Shaping a nanobody against (R)-2-hydroxyglutarate dehydrogenase

A site that mixes exposed hydrophobic side chains with charged ones poses a double problem: a binder must cover the greasy surface without stranding charges away from water or a partner. The site considered here, on (R)-2-hydroxyglutarate dehydrogenase (HgdH) from Acidaminococcus fermentans, is of this kind, and the binder is a 121-residue nanobody. All structures and outcomes below are computed predictions, untested by experiment.

Target sequence: MKVLCYGVRDVELPIFEACNKEFGYDIKCVPDYLNTKETAEMAAGFDAVILRGNCFANKQNLDIYKKLGVKYILTRTAGTDHIDKEYAKELGFPMAFVPRYSPNAIAELAVTQAMMLLRHTAYTTSRTAKKNFKVDAFMFSKEVRNCTVGVVGLGRIGRVAAQIFHGMGATVIGEDVFEIKGIEDYCTQVSLDEVLEKSDIITIHAPYIKENGAVVTRDFLKKMKDGAILVNCARGQLVDTEAVIEAVESGKLGGYGCDVLDGEASVFGKDLEGQKLENPLFEKLVDLYPRVLITPHLGSYTDEAVKNMVEVSYQNLKDLAETGDCPNKIK

Starting nanobody: QLQLVESGGGLVQPGGSLRLSCAASGFTFSSYAMAWVRQPHGKGLEYIATISYSGSRTFYSDSVKGRFTISRDNAKNTLYLQMNSLKPEDTAMYYCARTIYEDSGLTYDYKGQGTQVTVSS

Here is the predicted structure of the unmutated complex.
Amino acid sequence: MKVLCYGVRDVELPIFEACNKEFGYDIKCVPDYLNTKETAEMAAGFDAVILRGNCFANKQNLDIYKKLGVKYILTRTAGTDHIDKEYAKELGFPMAFVPRYSPNAIAELAVTQAMMLLRHTAYTTSRTAKKNFKVDAFMFSKEVRNCTVGVVGLGRIGRVAAQIFHGMGATVIGEDVFEIKGIEDYCTQVSLDEVLEKSDIITIHAPYIKENGAVVTRDFLKKMKDGAILVNCARGQLVDTEAVIEAVESGKLGGYGCDVLDGEASVFGKDLEGQKLENPLFEKLVDLYPRVLITPHLGSYTDEAVKNMVEVSYQNLKDLAETGDCPNKIK
Amino acid sequence: QLQLVESGGGLVQPGGSLRLSCAASGFTFSSYAMAWVRQPHGKGLEYIATISYSGSRTFYSDSVKGRFTISRDNAKNTLYLQMNSLKPEDTAMYYCARTIYEDSGLTYDYKGQGTQVTVSS
Repeated sequence: MKVLCYGVRDVELPIFEACNKEFGYDIKCVPDYLNTKETAEMAAGFDAVILRGNCFANKQNLDIYKKLGVKYILTRTAGTDHIDKEYAKELGFPMAFVPRYSPNAIAELAVTQAMMLLRHTAYTTSRTAKKNFKVDAFMFSKEVRNCTVGVVGLGRIGRVAAQIFHGMGATVIGEDVFEIKGIEDYCTQVSLDEVLEKSDIITIHAPYIKENGAVVTRDFLKKMKDGAILVNCARGQLVDTEAVIEAVESGKLGGYGCDVLDGEASVFGKDLEGQKLENPLFEKLVDLYPRVLITPHLGSYTDEAVKNMVEVSYQNLKDLAETGDCPNKIK
Repeated sequence: QLQLVESGGGLVQPGGSLRLSCAASGFTFSSYAMAWVRQPHGKGLEYIATISYSGSRTFYSDSVKGRFTISRDNAKNTLYLQMNSLKPEDTAMYYCARTIYEDSGLTYDYKGQGTQVTVSS
């Protein structure tokens, strides 16, 4: 079986090769994304493709795939909105995705951003990088063992974040729309109002549900403790960006960390050094460094996450090819 | 055996009120977020409202916000929808739905048989 893998970075190549030892596919990895007729035509002579989120399986590209004889469409992503699913089904493409790849990778990044904000390491290291070794009052920190950490969303990722903060000695409370059993050793499940009132650090791990809108609103922020830290490594739409900017500017938030932005495609993945950002809210967020920390959607950019994405995609292809079905089939 | 049984539908004039009930059995009702969804004749499912396991958080679609109230009684394993200021466009089959947690969001894994609400002068 010949497989074309899009959007593969050089550091990921050894993982693709190692995972393939169990499957024996004839793989070709390219750095290009599926975004033009030319990149769709790269699939000539291939049986299957493995996409990423910046690959667009739109009607044009799906028509090209059909003409070229591509049989299977896989994506090594949890999101599937980059695929025209209705049209792909109409053309008869079986499709599969990767719903879970590493809760630890995302939770760890959230903990890292929270700790950088709590201990002022971005501020401090940016100064020492310029040979300024003076200690000032802004560097004075609360130890995390003296903090209450609030976890909003207690799914797989949120529970890992709760476990890590608990292991660091924090008091951990969490909120979810479900009663979450089996967390009593590391997390007390409480109401959202209690998370807001008690937490020195809040980390967001809730799903985004369009009908529900943002979780972090002006009212949410108003109810938080003065000077608290907020981190969002889940979905950019969960946070009212303008409200967060206002809260940081006023000092209501002591710090904000994120790995996601609503509308992030305009900036993430691009070198925009020296340029004015098109989105004025993103311009303001960047200007608030080091009280605002932005990582460019790095949550899954780890050895274990990439390994799991690739292995599950190869297994999905095997299942689809052998049985016509798989547990991760896009419906 | 999991069951969701909706009741309280009927014919009502515009501006009127109805209270829907949903009796739940066969699962630990008090651990689940629950939803109401509706299906107008010949159309797809439309989200109406969600309530958290304890009832402490409620969410509404824009089309019903301010007019409908979701509530629950965990002691009676019952979900409610109070519908006020009903409009002809609220005419639909109304379903009680159990939500489940997925990595990417909430989804409905079970929906009852429904109760018809008809708003007509």

Residues are numbered sequentially along each chain, not by an antibody scheme. At the start, binder Tyr32, Ala33, Tyr53, Tyr101 and Leu106 gather around target Phe178, while binder Ser31 and Tyr53 form backbone hydrogen bonds with target Glu179 and Val177 in the same loop. Each trial makes changes to the working design, the best nanobody so far, and is compared with it.

Trial 1, Ser104Glu/Leu106Tyr, is predicted to be harmful. Binder Ser104 only grazes target Tyr208, whereas the glutamate lies against target Ala78 and Gly79 and forms a salt bridge with Arg235. The tyrosine keeps the leucine's contact with target Ile209 but loses Phe178. That loss may outweigh the new charge pair, though the two changes cannot be judged separately.

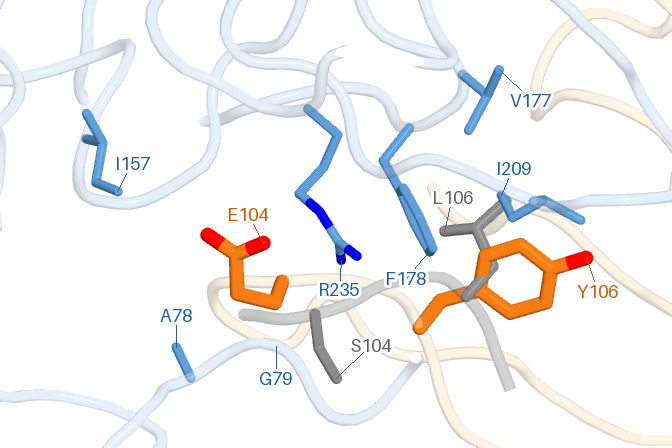
Ser104Glu/Leu106Tyr near target Ala78, Phe178, Ile209 and Arg235, with old side chains gray, new ones orange and target residues blue. The close-ups each come from a single predicted structure, whose polar contacts are dashed; the text follows the consensus of the predictions, so the two can differ.

Trial 2 makes Tyr101Arg/Leu106Trp and is predicted to diminish binding. Binder Tyr101 hydrogen-bonds to target Asp176 and rests against Phe178 and Pro207; arginine makes a salt bridge with Asp176 and keeps Phe178. The tryptophan adds target Val177 and Pro207 to the leucine's contacts, but binder Tyr32 leaves target Phe178, perhaps because the bulky ring shifts the fit. The starting nanobody remains the working design.

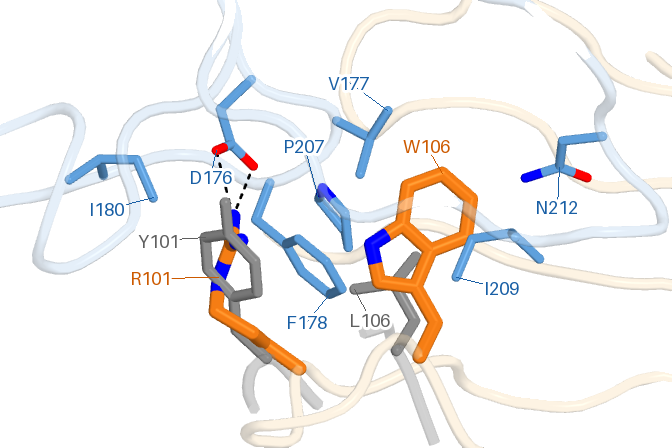
Tyr101Arg/Leu106Trp beside target Asp176, Val177, Phe178 and Pro207.

In trial 3, Arg57Lys/Tyr101Asn is predicted to be very harmful. Binder Arg57 ordinarily pairs with target Glu175 and touches Leu192. Lysine keeps the charge but lacks the broad guanidinium group, and asparagine cannot cover as much of the target as the ring of binder Tyr101. Either could matter, but the variant cannot be placed reliably, so its contacts are unknown.

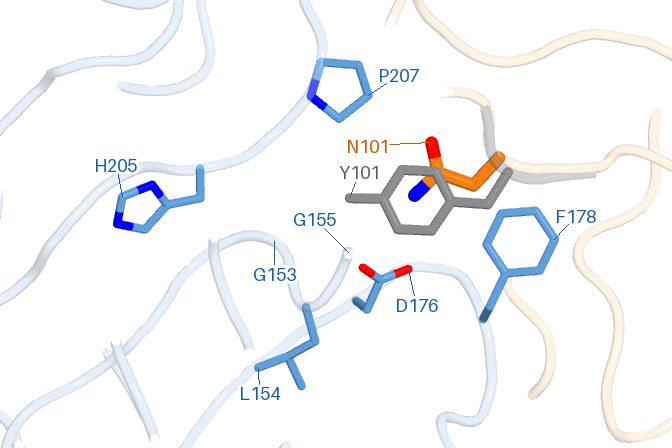
Tyr101Asn with target Asp176, Phe178 and Pro207.

Trial 4, Ser104Tyr/Leu106Trp, is predicted to diminish binding sharply. The tyrosine reaches target Ala78 and Ile157, and the tryptophan spreads beyond the leucine's footprint onto Val177, Pro207 and Asn212. Meanwhile binder Tyr32, Ala33 and Asp103 lose their respective contacts with target Phe178, Val177 and Pro99. Two large rings may gain surface locally while prying the rest of the interface out of position.

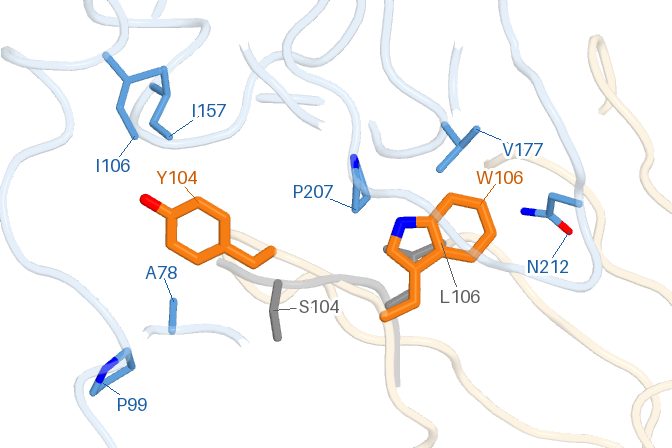
Ser104Tyr/Leu106Trp among target Ala78, Ile157, Val177 and Pro207.

Trial 5 introduces Ser56Thr/Phe59Trp/Tyr101Arg, which is predicted to boost binding. Binder position 56 has no lasting contact before or after. Tryptophan meets target Val177 and Asn212, as phenylalanine does, but offers a broader ring. Arginine again gives up target Pro207 and replaces the hydrogen bond to Asp176 with a salt bridge. That pairing makes chemical sense, but it also occurs in trial 2, and no single change can take the credit. All three enter the working design.

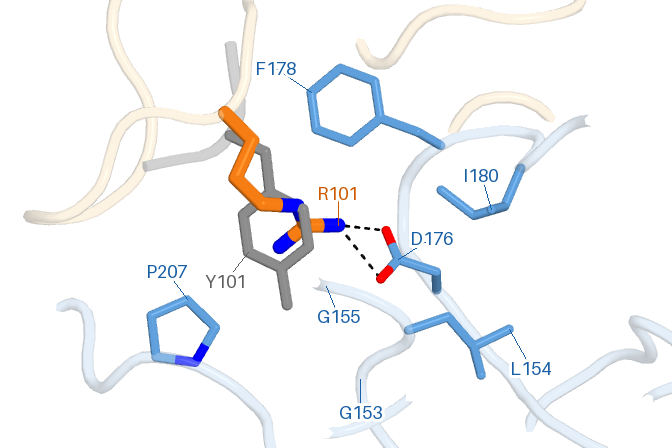
Tyr101Arg beside target Gly155, Asp176, Phe178 and Pro207.

For trial 6, Ala33Phe/Asp103Tyr, the prediction is greatly diminished binding. The small binder Ala33 fits against target Val177 and Phe178, where a phenyl ring may have no room. Tyrosine at 103 removes the charge that pairs with target Arg100. These explanations rest on the old contacts alone, since the new binding arrangement is uncertain.

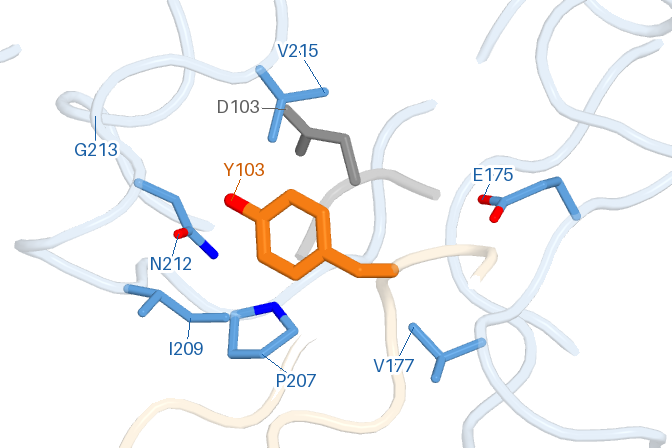
Asp103Tyr, with the old binder laid onto the new pose, near target Glu175, Val177, Ile209 and Asn212.

Trial 7, Thr56Ser/Ser104Glu/Leu106Tyr, is predicted to be harmless but no help. Position 56 stays clear of the target. Unlike the serine it replaces, binder Glu104 reaches target Ala78 and Arg235, and Tyr106 now keeps target Phe178 and Ile209 while adding Val177 and Pro207. Binder Arg101, however, trades target Phe178 for Gly155, so gains and losses may cancel. None of the changes is kept.

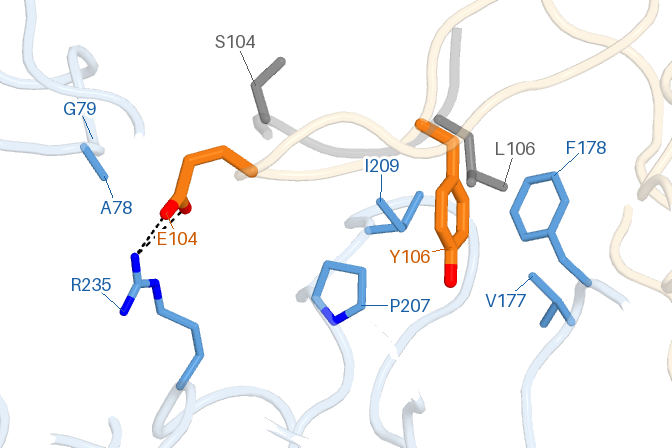
Ser104Glu/Leu106Tyr with target Ala78, Phe178, Pro207 and Arg235.

In trial 8, Arg98Lys/Ser104Glu is predicted to be helpful. Neither residue at binder position 98 steadily touches the target. The glutamate once more meets target Ala78 and forms a salt bridge with Arg235, this time with no contacts lost elsewhere. That bridge is a plausible source of the gain, although an indirect effect of the lysine cannot be excluded. Both changes are carried forward.

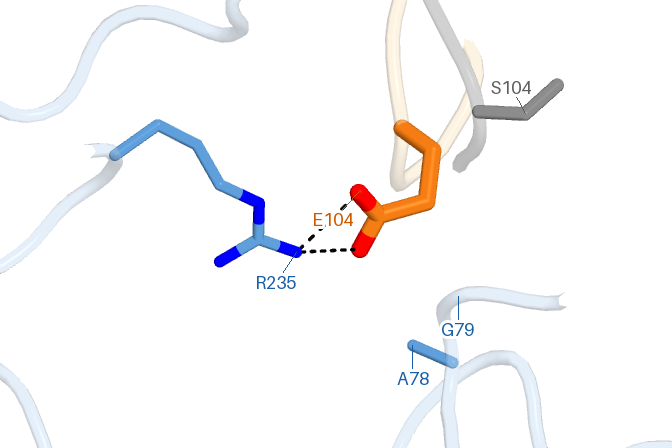
Ser104Glu beside target Ala78, Gly79 and Arg235.

Trial 9 makes Lys98Arg/Leu106Tyr, and predicted binding is essentially unchanged. Position 98 still lies off the interface. Tyrosine extends the leucine's coverage to target Val177 and Pro207, and binder Thr99 settles onto target Phe178, but binder Arg57 loses target Leu192. Broader coverage of one patch does not guarantee a gain, and the working design stands.

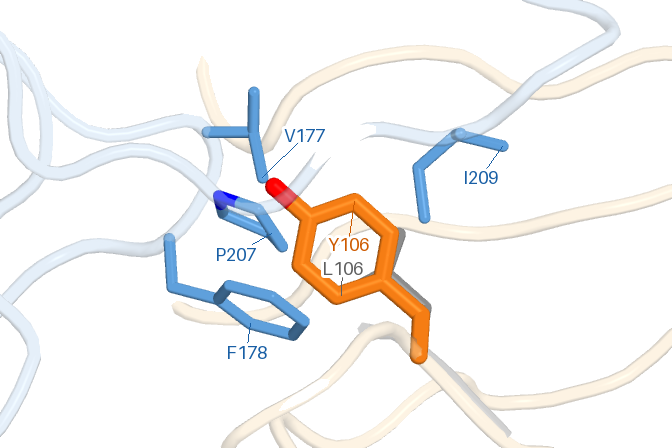
Leu106Tyr against target Val177, Phe178, Pro207 and Ile209.

Trial 10, Thr28Asp/Thr99Met/Leu106Tyr, is predicted to be neutral. Where binder Thr28 has no steady partner, aspartate pairs with target Lys181 but also approaches the like charge of Glu179. Methionine lies against target Phe178, which threonine only brushes, and tyrosine covers the same patch as in trial 9. The salt bridge from binder Asp103 to target Arg100 disappears, possibly offsetting these gains. The changes are set aside.

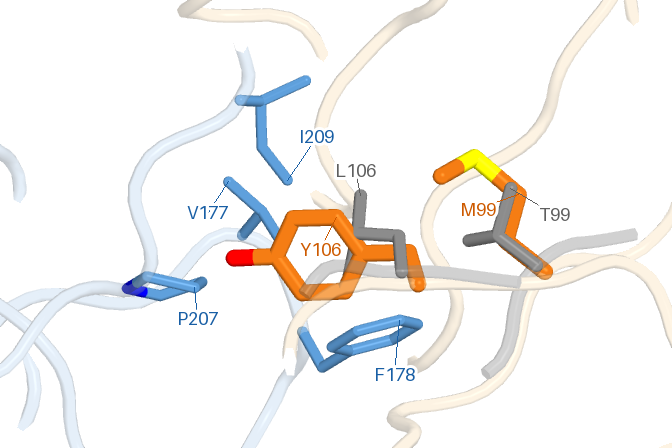
Thr99Met/Leu106Tyr around target Val177, Phe178, Pro207 and Ile209.

With Glu102Thr/Leu106Trp, trial 11 is predicted to make little difference. Binder position 102 has no persistent contact in either form, and tryptophan touches just target Phe178 and Ile209, as leucine does. The extra bulk finds no new partner, and neither change is adopted.

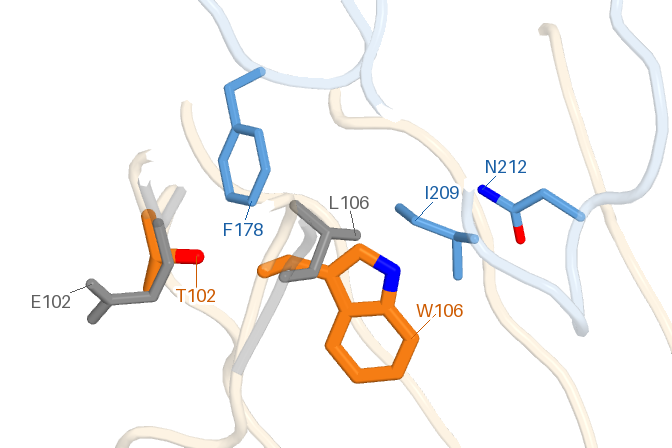
Glu102Thr/Leu106Trp near target Phe178, Ile209 and Asn212.

Trial 12 combines Thr28Asp/Lys98Arg/Thr99Met/Leu106Tyr and is predicted to boost binding. The new contacts repeat those of trial 10: aspartate pairs with target Lys181, methionine covers Phe178, and tyrosine adds Val177 and Pro207. Here, though, binder Asp103 keeps its bridge to target Arg100. The two variants differ only at position 98, so arginine is favored in this setting despite having no steady target contact, perhaps because it supports the binder loop that follows it. Trial 9 shows that arginine and tyrosine are not enough without the changes at 28 and 99. All four join the working design.

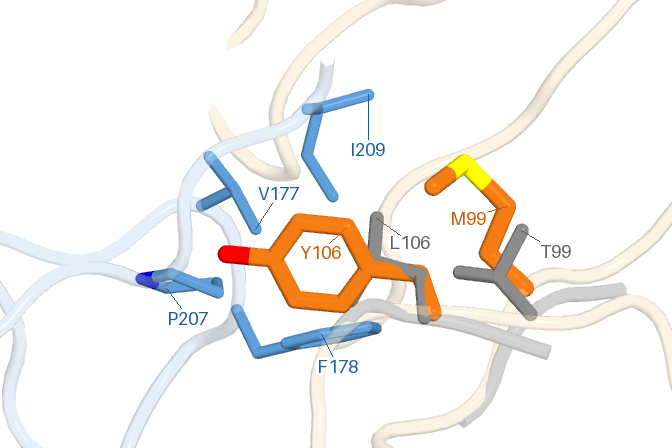
Thr99Met/Leu106Tyr with target Val177, Phe178, Pro207 and Ile209.

Trial 13, Tyr53Ser/Trp59Thr/Ile100Phe, is predicted to be severely harmful. Serine keeps the backbone hydrogen bond to target Val177 and adds polar bonds, but of the tyrosine's packing against Val177, Phe178, Glu179 and Gln189, only Phe178 remains. Threonine at 59 loses target Val177, and position 100 only skims Phe178 either way. Binder Ala33, Arg57 and Met99 also lose contacts, suggesting that removing the two aromatic side chains loosens the wider interface. The working design is retained.

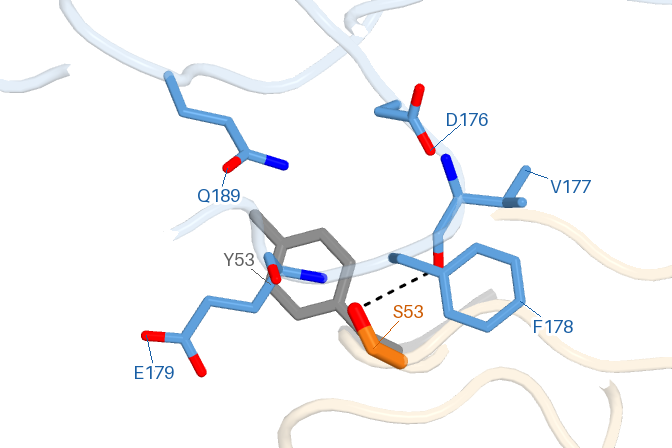
Tyr53Ser beside target Val177, Phe178, Glu179 and Gln189.

In trial 14, Asp28Thr/Met99Thr/Glu102Thr is predicted to diminish binding slightly. Threonine at 28 gives up both the attraction to target Lys181 and the likely repulsion from Glu179. Threonine at 99 still touches target Phe178, and position 102 remains without a partner. Binder Glu104 also loses its bridge to target Arg235, so the small setback may reflect weaker charge pairing. These changes are dropped.

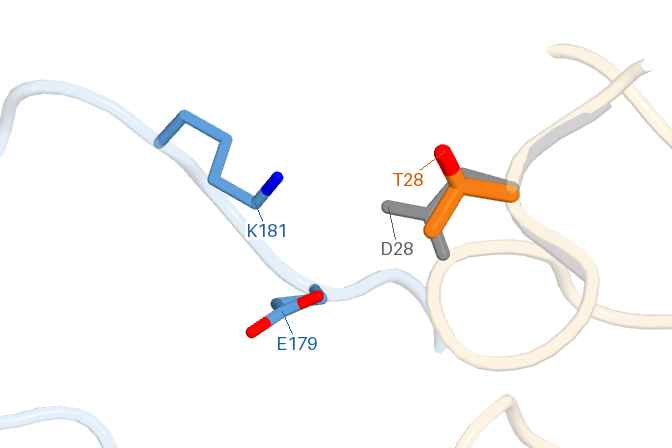
Asp28Thr near target Glu179 and Lys181.

The best design is therefore that of trial 12, which carries Thr28Asp/Ser56Thr/Phe59Trp/Thr99Met/Tyr101Arg/Ser104Glu/Leu106Tyr relative to the start. It is predicted to bind far better than the starting nanobody, and its interface is modelled with confidence.

Final nanobody: QLQLVESGGGLVQPGGSLRLSCAASGFDFSSYAMAWVRQPHGKGLEYIATISYSGTRTWYSDSVKGRFTISRDNAKNTLYLQMNSLKPEDTAMYYCARMIREDEGYTYDYKGQGTQVTVSS

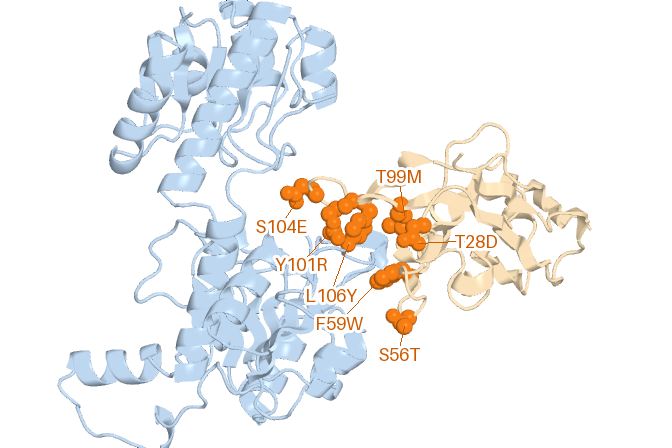
The whole final complex, with the target pale blue, the binder pale orange and side chains that differ from the start as orange spheres.

The predictions favor a binder that encloses target Val177 and Phe178 while holding their loop through backbone hydrogen bonds from binder positions 31 and 53. The preferred enclosure has aromatic side chains at 32, 53 and 59, a small one at 33, and methionine at 99 with tyrosine at 106, supported by arginine at 98. Around it they favor complementary charges: binder Arg57 and Arg101 facing target Glu175 and Asp176, and binder Asp28, Asp103 and Glu104 facing target Lys181, Arg100 and Arg235.

They disfavor shrinking 53 and 59 together, pairing lysine at 57 with asparagine at 101, and placing large rings at 33 and 103 or at both 104 and 106. Tryptophan at 106 is never part of an improvement. Because the changes come in groups, these preferences depend on context, and the predicted gains come when new contacts leave the rest of the interface intact.